# Side-chain substitutions in a minibinder against an ABM domain-containing protein

A tryptophan on a β-strand was the only aromatic residue at the site studied here, on an ABM domain-containing protein from the Terrabacteria group. Around it lay strands, loops and a helical stretch bearing leucines and glutamates.

Target sequence: MSCLRVQWTVILFTMAGPFLFVATNKVRDGRLADERRRAPEWARLIQEREPRLIGFHEYVSADGSEVEFVQIHPDAASFEHHMRLLADQPYGGNLDGVTSIRIYGQPTPAILEMLERAAGPDVSVTVLSEHLGGFTRA

The 68-residue starting binder: RFRFKLLKENLEELKELVKEIKETGGGEEEKKAFKSFLKKHLGLTEEESTFFFLSIKFLKLPVDIEAV

All structures and binding effects described here were computed, and only experiments could confirm them. Each mutant was compared with the reference, meaning the best design up to that point, initially the starting binder.

## K5Y and L54Y

Were the binder to take on K5Y and L54Y, the prediction ran, it would lose some affinity. Tyrosines replaced a lysine on its first strand and a leucine on its third helix. Neither this mutant nor the start could be placed reliably on the target, so contacts offered no explanation.

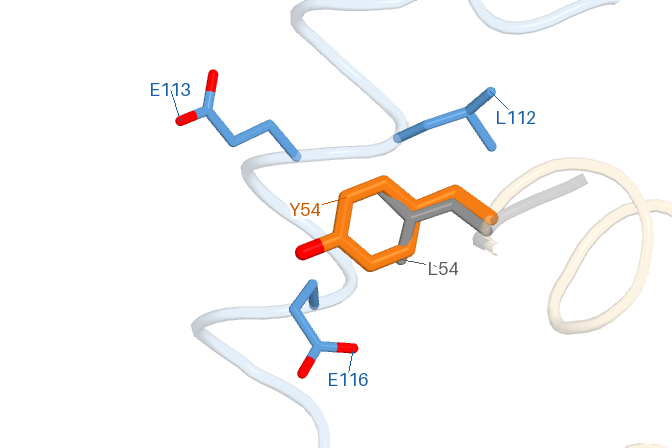
L54Y near target Leu112, Glu113 and Glu116, with the old side chain in gray, the new one in orange and target residues in blue. Only one of the repeated predictions is pictured each time, with dashes for its possible hydrogen bonds; the text counts only contacts that most of the models share.

## F52L and L54Y

For F52L with L54Y, the predicted call was reduced binding. The binder's third helix lost an aromatic ring at one position and gained one at another. With the binding geometry uncertain, neither change could be singled out.

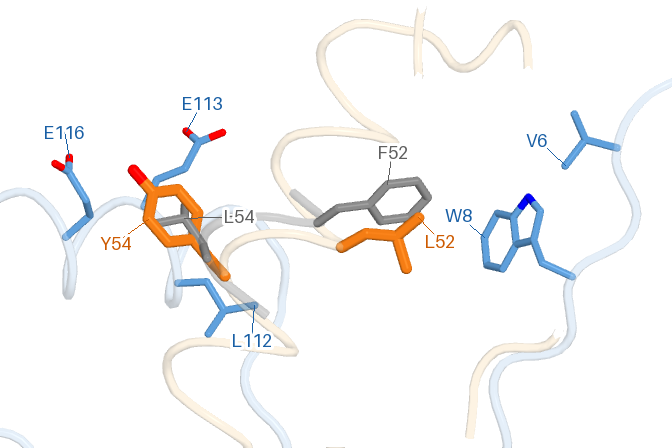
F52L and L54Y with target Val6, Trp8, Leu112, Glu113 and Glu116.

## R1K and F2L

The binder with R1K and F2L was expected to bind about as avidly as the reference. The tip of its first strand kept a positive charge followed by a hydrophobic side chain. Neither new residue engaged the target consistently, and the pair was not kept.

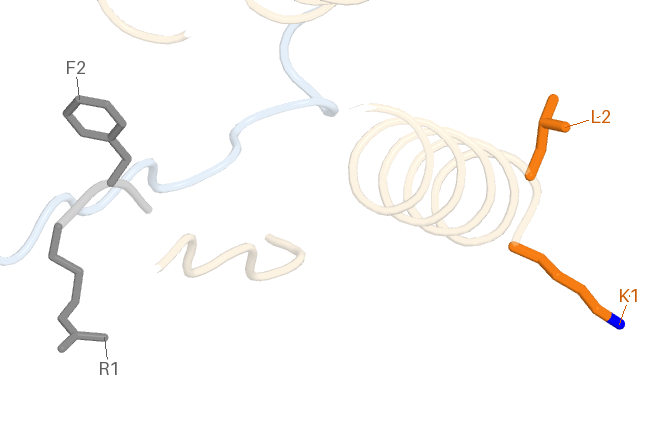
R1K and F2L, with the old binder overlaid on the new pose and no target residue near enough to draw.

## F4D and L54S

Following F4D and L54S, the binder was predicted to bind more weakly. Its first strand and third helix each traded a hydrophobic side chain for a small polar or charged one. That may have removed useful packing surface, although no dependable model of the complex showed it.

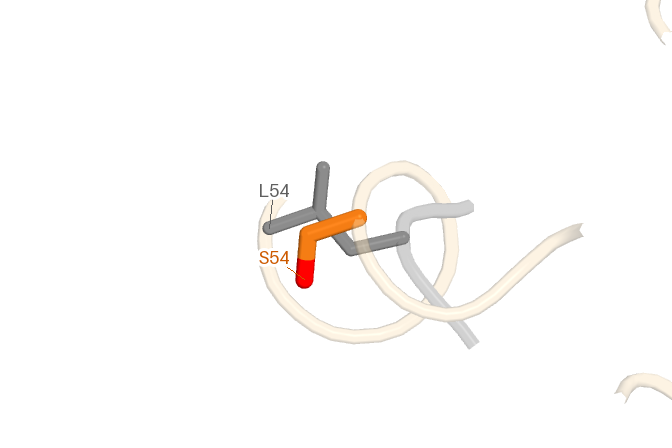
L54S, with the old binder overlaid on the new pose and no target residue within drawing range.

## F51Y and L54I

The F51Y, L54I mutant looked, in the calculations, like a worse binder than the reference. Both changes to the third helix were conservative, adding a hydroxyl to a ring and moving a branch point nearer the backbone. Isoleucine generally suits helices less well than leucine, but the uncertain placement left the cause open.

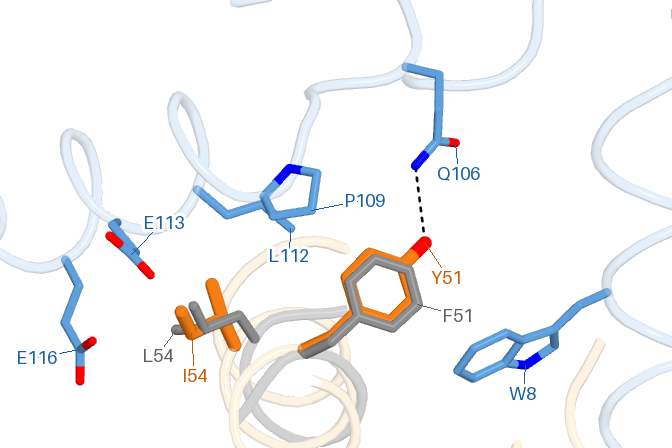
F51Y and L54I with target Trp8, Gln106, Pro109, Leu112, Glu113 and Glu116.

## R3K and K32E

Given R3K and K32E, binding was expected to be essentially unaltered. The former preserved a positive charge on the binder's first strand, while the latter reversed one on its second helix. The complex remained poorly defined, and the reference stood.

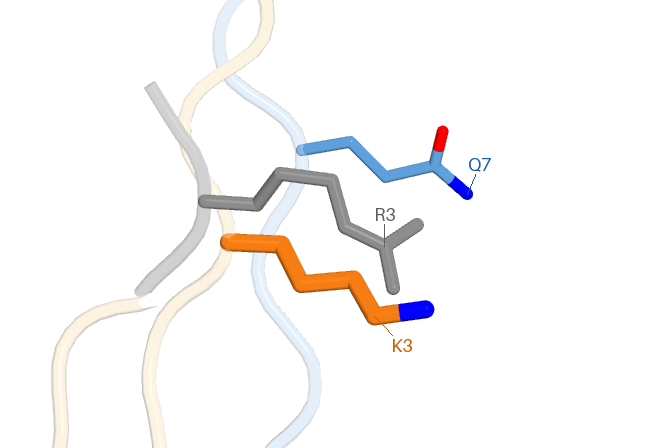
R3K beside target Gln7.

## L54Y and F58V

Adopting L54Y and F58V came at a predicted cost in binding. Bulk moved along the binder's third helix, growing at position 54 and shrinking one turn later. There were no trustworthy contacts to show which mattered.

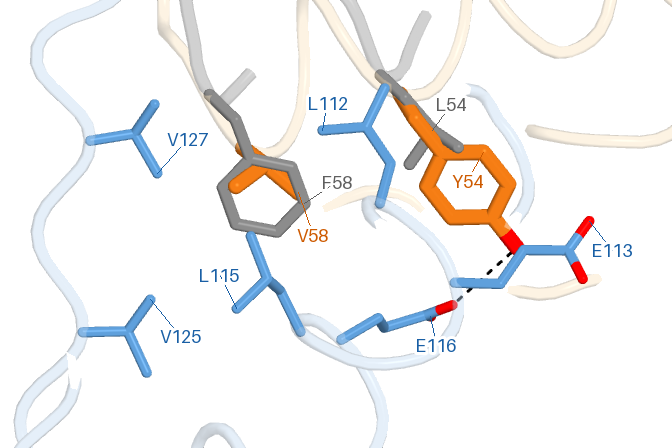
L54Y and F58V with target Leu112, Glu113, Leu115, Glu116, Val125 and Val127.

## L54I and K57Y

The computed verdict on L54I with K57Y was weaker binding. The third helix gained a β-branched residue and exchanged a flexible, charged lysine for an aromatic ring. Again the binder had no settled position to interpret.

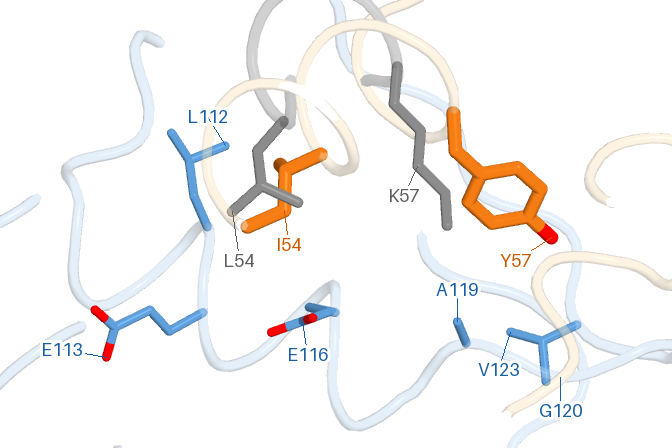
L54I and K57Y with target Leu112, Glu113, Glu116, Ala119, Gly120 and Val123.

## F2A and F58D

With F2A and F58D, the binder was predicted to hold the target less avidly than the reference. Its first strand and third helix each lost a phenylalanine. Alanine offers little surface and aspartate is costly to bury, but without a reliable complex these were only possible reasons.

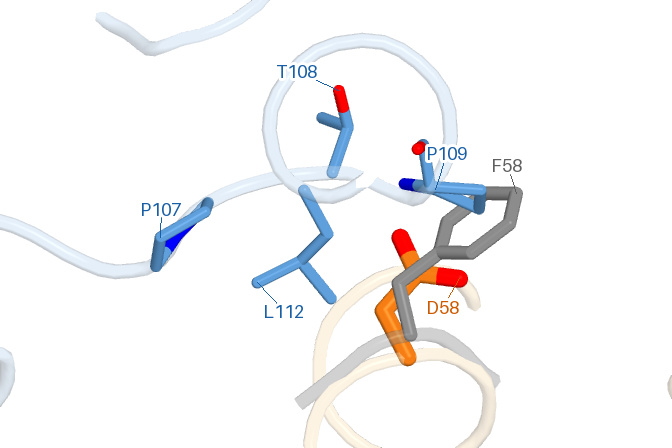
F58D with target Pro107, Thr108, Pro109 and Leu112, the old binder overlaid on the new pose.

## F4D and L42F

After F4D and L42F, modelled binding was about as strong as before. The first strand lost a ring and the second helix gained one, with the placement still unresolved. This hinted that L54S had driven the earlier loss alongside F4D, although binder Phe42 might instead have compensated here. The start remained the reference.

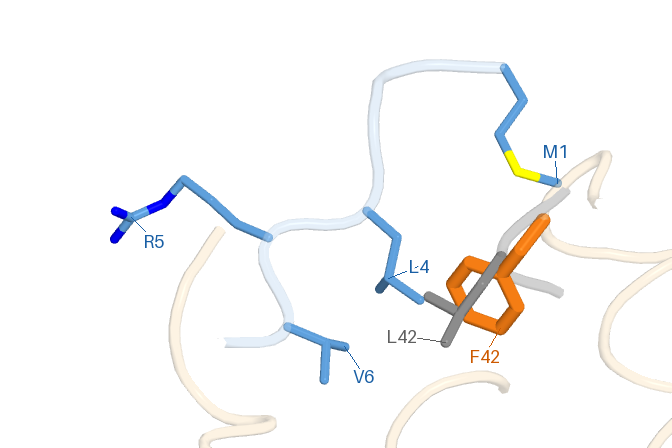
L42F with target Met1, Leu4, Arg5 and Val6.

## L44M and F52V

The L44M, F52V mutant looked like a better binder than the reference in the predictions. The complex was now well defined, with binder Met44, in a loop, and Val52, on the third helix, both resting against target Trp8. Flexible methionine and compact valine may have accommodated the broad indole ring together, though neither was tested alone. Both were carried forward.

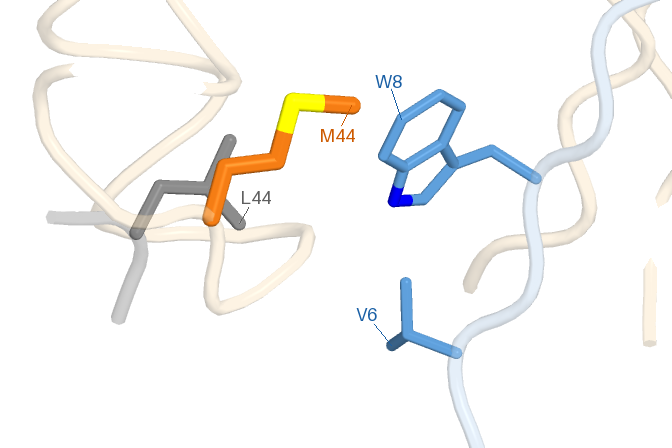
L44M with target Val6 and Trp8.

## F4Y and E48G

Given F4Y and E48G, the expectation was diminished binding. Binder Phe4, on the first strand, and Glu48, on the third helix, had both lain against target Trp8. Tyr4 still did, but Gly48 made no lasting contact.

The binder also shifted. Backbone hydrogen bonds from its Arg1, Arg3 and Lys5 to target Ile11, Thr9 and Gln7 gave way to bonds from its Phe2 and Tyr4 to target Trp8 and Val6. Binder Arg3 gained a hydrogen bond to target Gln7 but approached the like charge of target Arg5. The slipped strand pairing and lost packing plausibly explained the setback.

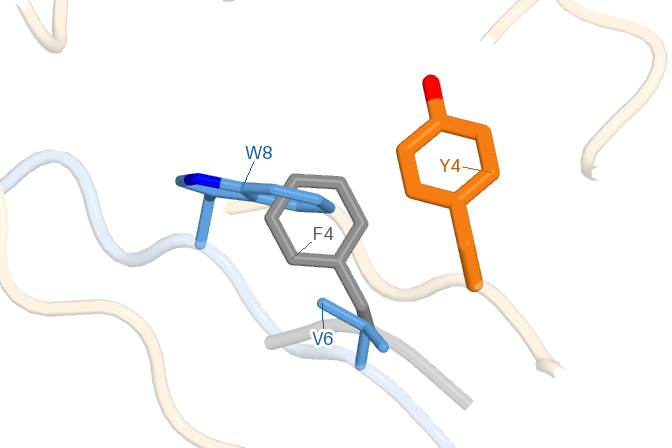
F4Y with target Val6 and Trp8, the old binder overlaid on the new pose.

## K5R and L7K

Taking on K5R and L7K brought a large predicted loss of binding. Binder Lys5 had paired through its backbone with target Gln7, whereas Leu7, in the following loop, had no consistent partner. The mutant could no longer be placed with confidence, and the old contacts did not explain so steep a fall.

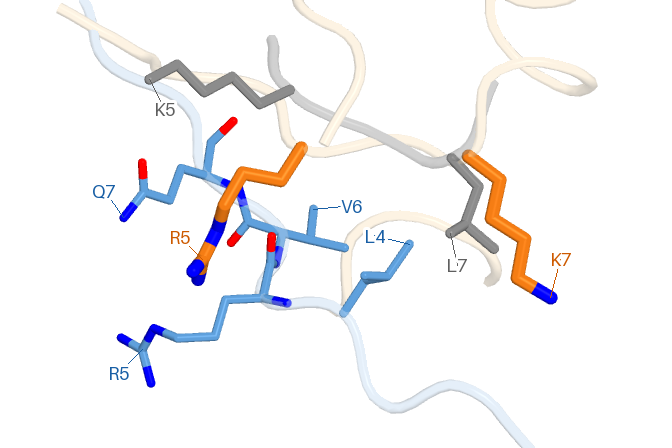
K5R and L7K overlaid on the earlier design's pose, with target Leu4, Arg5, Val6 and Gln7.

## R1M and L6V

For R1M with L6V, the predicted call was enhanced binding. On the first strand, binder Met1 kept the backbone hydrogen bond that arginine had made with target Ile11. The binder's new Val6 just grazed the target's Val6, where leucine had made no regular contact. Valine's preference for strands may have helped, but such small contact changes did not settle the cause. This mutant became the reference.

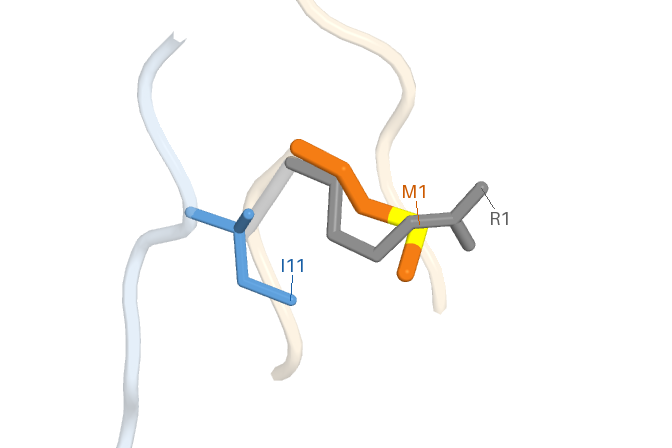
R1M beside target Ile11.

## R3F and L7I

The binder with R3F and L7I was expected to bind far less avidly than the reference. Its strand residue Arg3 had shared a backbone hydrogen bond with target Thr9, and its loop residue Leu7 had by now settled against target Leu4. The mutant had no reliable binding geometry, so disruption of either contact remained conjecture.

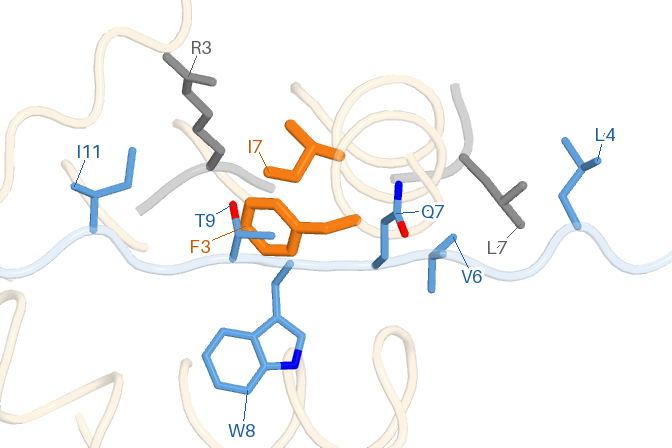
R3F and L7I overlaid on the earlier design's pose, with target Leu4, Val6, Gln7, Trp8, Thr9 and Ile11.

## K5H and L59V

Following K5H and L59V, the binder was predicted to bind far more strongly. On its first strand, His5 preserved lysine's backbone hydrogen bond and packing with target Gln7. On its third helix, Val59 still met target Pro107 and Val127 but, unlike leucine, did not reach Leu112.

Elsewhere, binder Phe58 also left target Leu112, while binder Leu42 gained contact with target Gln7, and binder Val68 with target Leu4 and Arg5. The benefit may therefore have come from a better fit across the interface. Both substitutions were kept, and neither could claim sole credit.

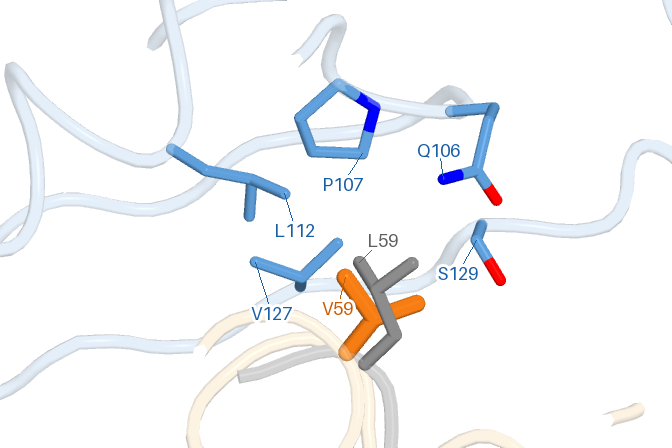
L59V with target Gln106, Pro107, Leu112, Val127 and Ser129.

## R1M, K5H, L6V, L44M, F52V and L59V together

The best design carried these six substitutions and was predicted to bind far better than the start, with a confidently modelled interface.

Final sequence: MFRFHVLKENLEELKELVKEIKETGGGEEEKKAFKSFLKKHLGMTEEESTFVFLSIKFVKLPVDIEAV

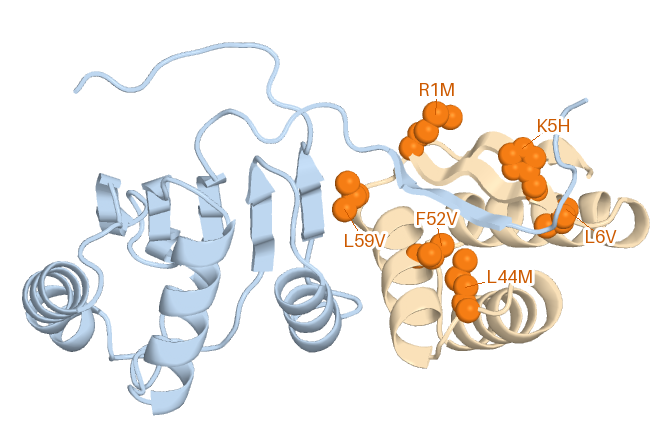
The whole final complex, with the target in pale blue, the binder in pale orange and side chains that differ from the start as orange spheres.

The predictions favored a binder strand paired with the target's, with Met1, Arg3 and His5 bonded through the backbone to target Ile11, Thr9 and Gln7. They also favored a largely hydrophobic cradle for target Trp8, built from the binder's aromatic Phe2 and Phe4, flexible Met44 and small Val52, together with Glu48. Nearby, the binder's aliphatic Leu7, Leu42 and Val68 covered the target stretch from Leu4 to Gln7.

The binder's third helix supplied another hydrophobic face. Its Phe51 and Leu54 met target Leu112, its Phe58 lay against target Leu115, Glu116, Ala119 and Val125, and its compact Val59 fitted against target Pro107 and Val127. Binder Lys31 added a salt bridge to target Glu116, although binder Glu28 placed a like charge near that same glutamate.

Because substitutions came in pairs, the warnings were tentative. Every mutant replacing binder Leu54 or Phe58 fared worse, and both that replaced Leu7 fared far worse. The predictions thus favored keeping those side chains, and avoiding changes that shifted the strand pairing or thinned the packing around target Trp8.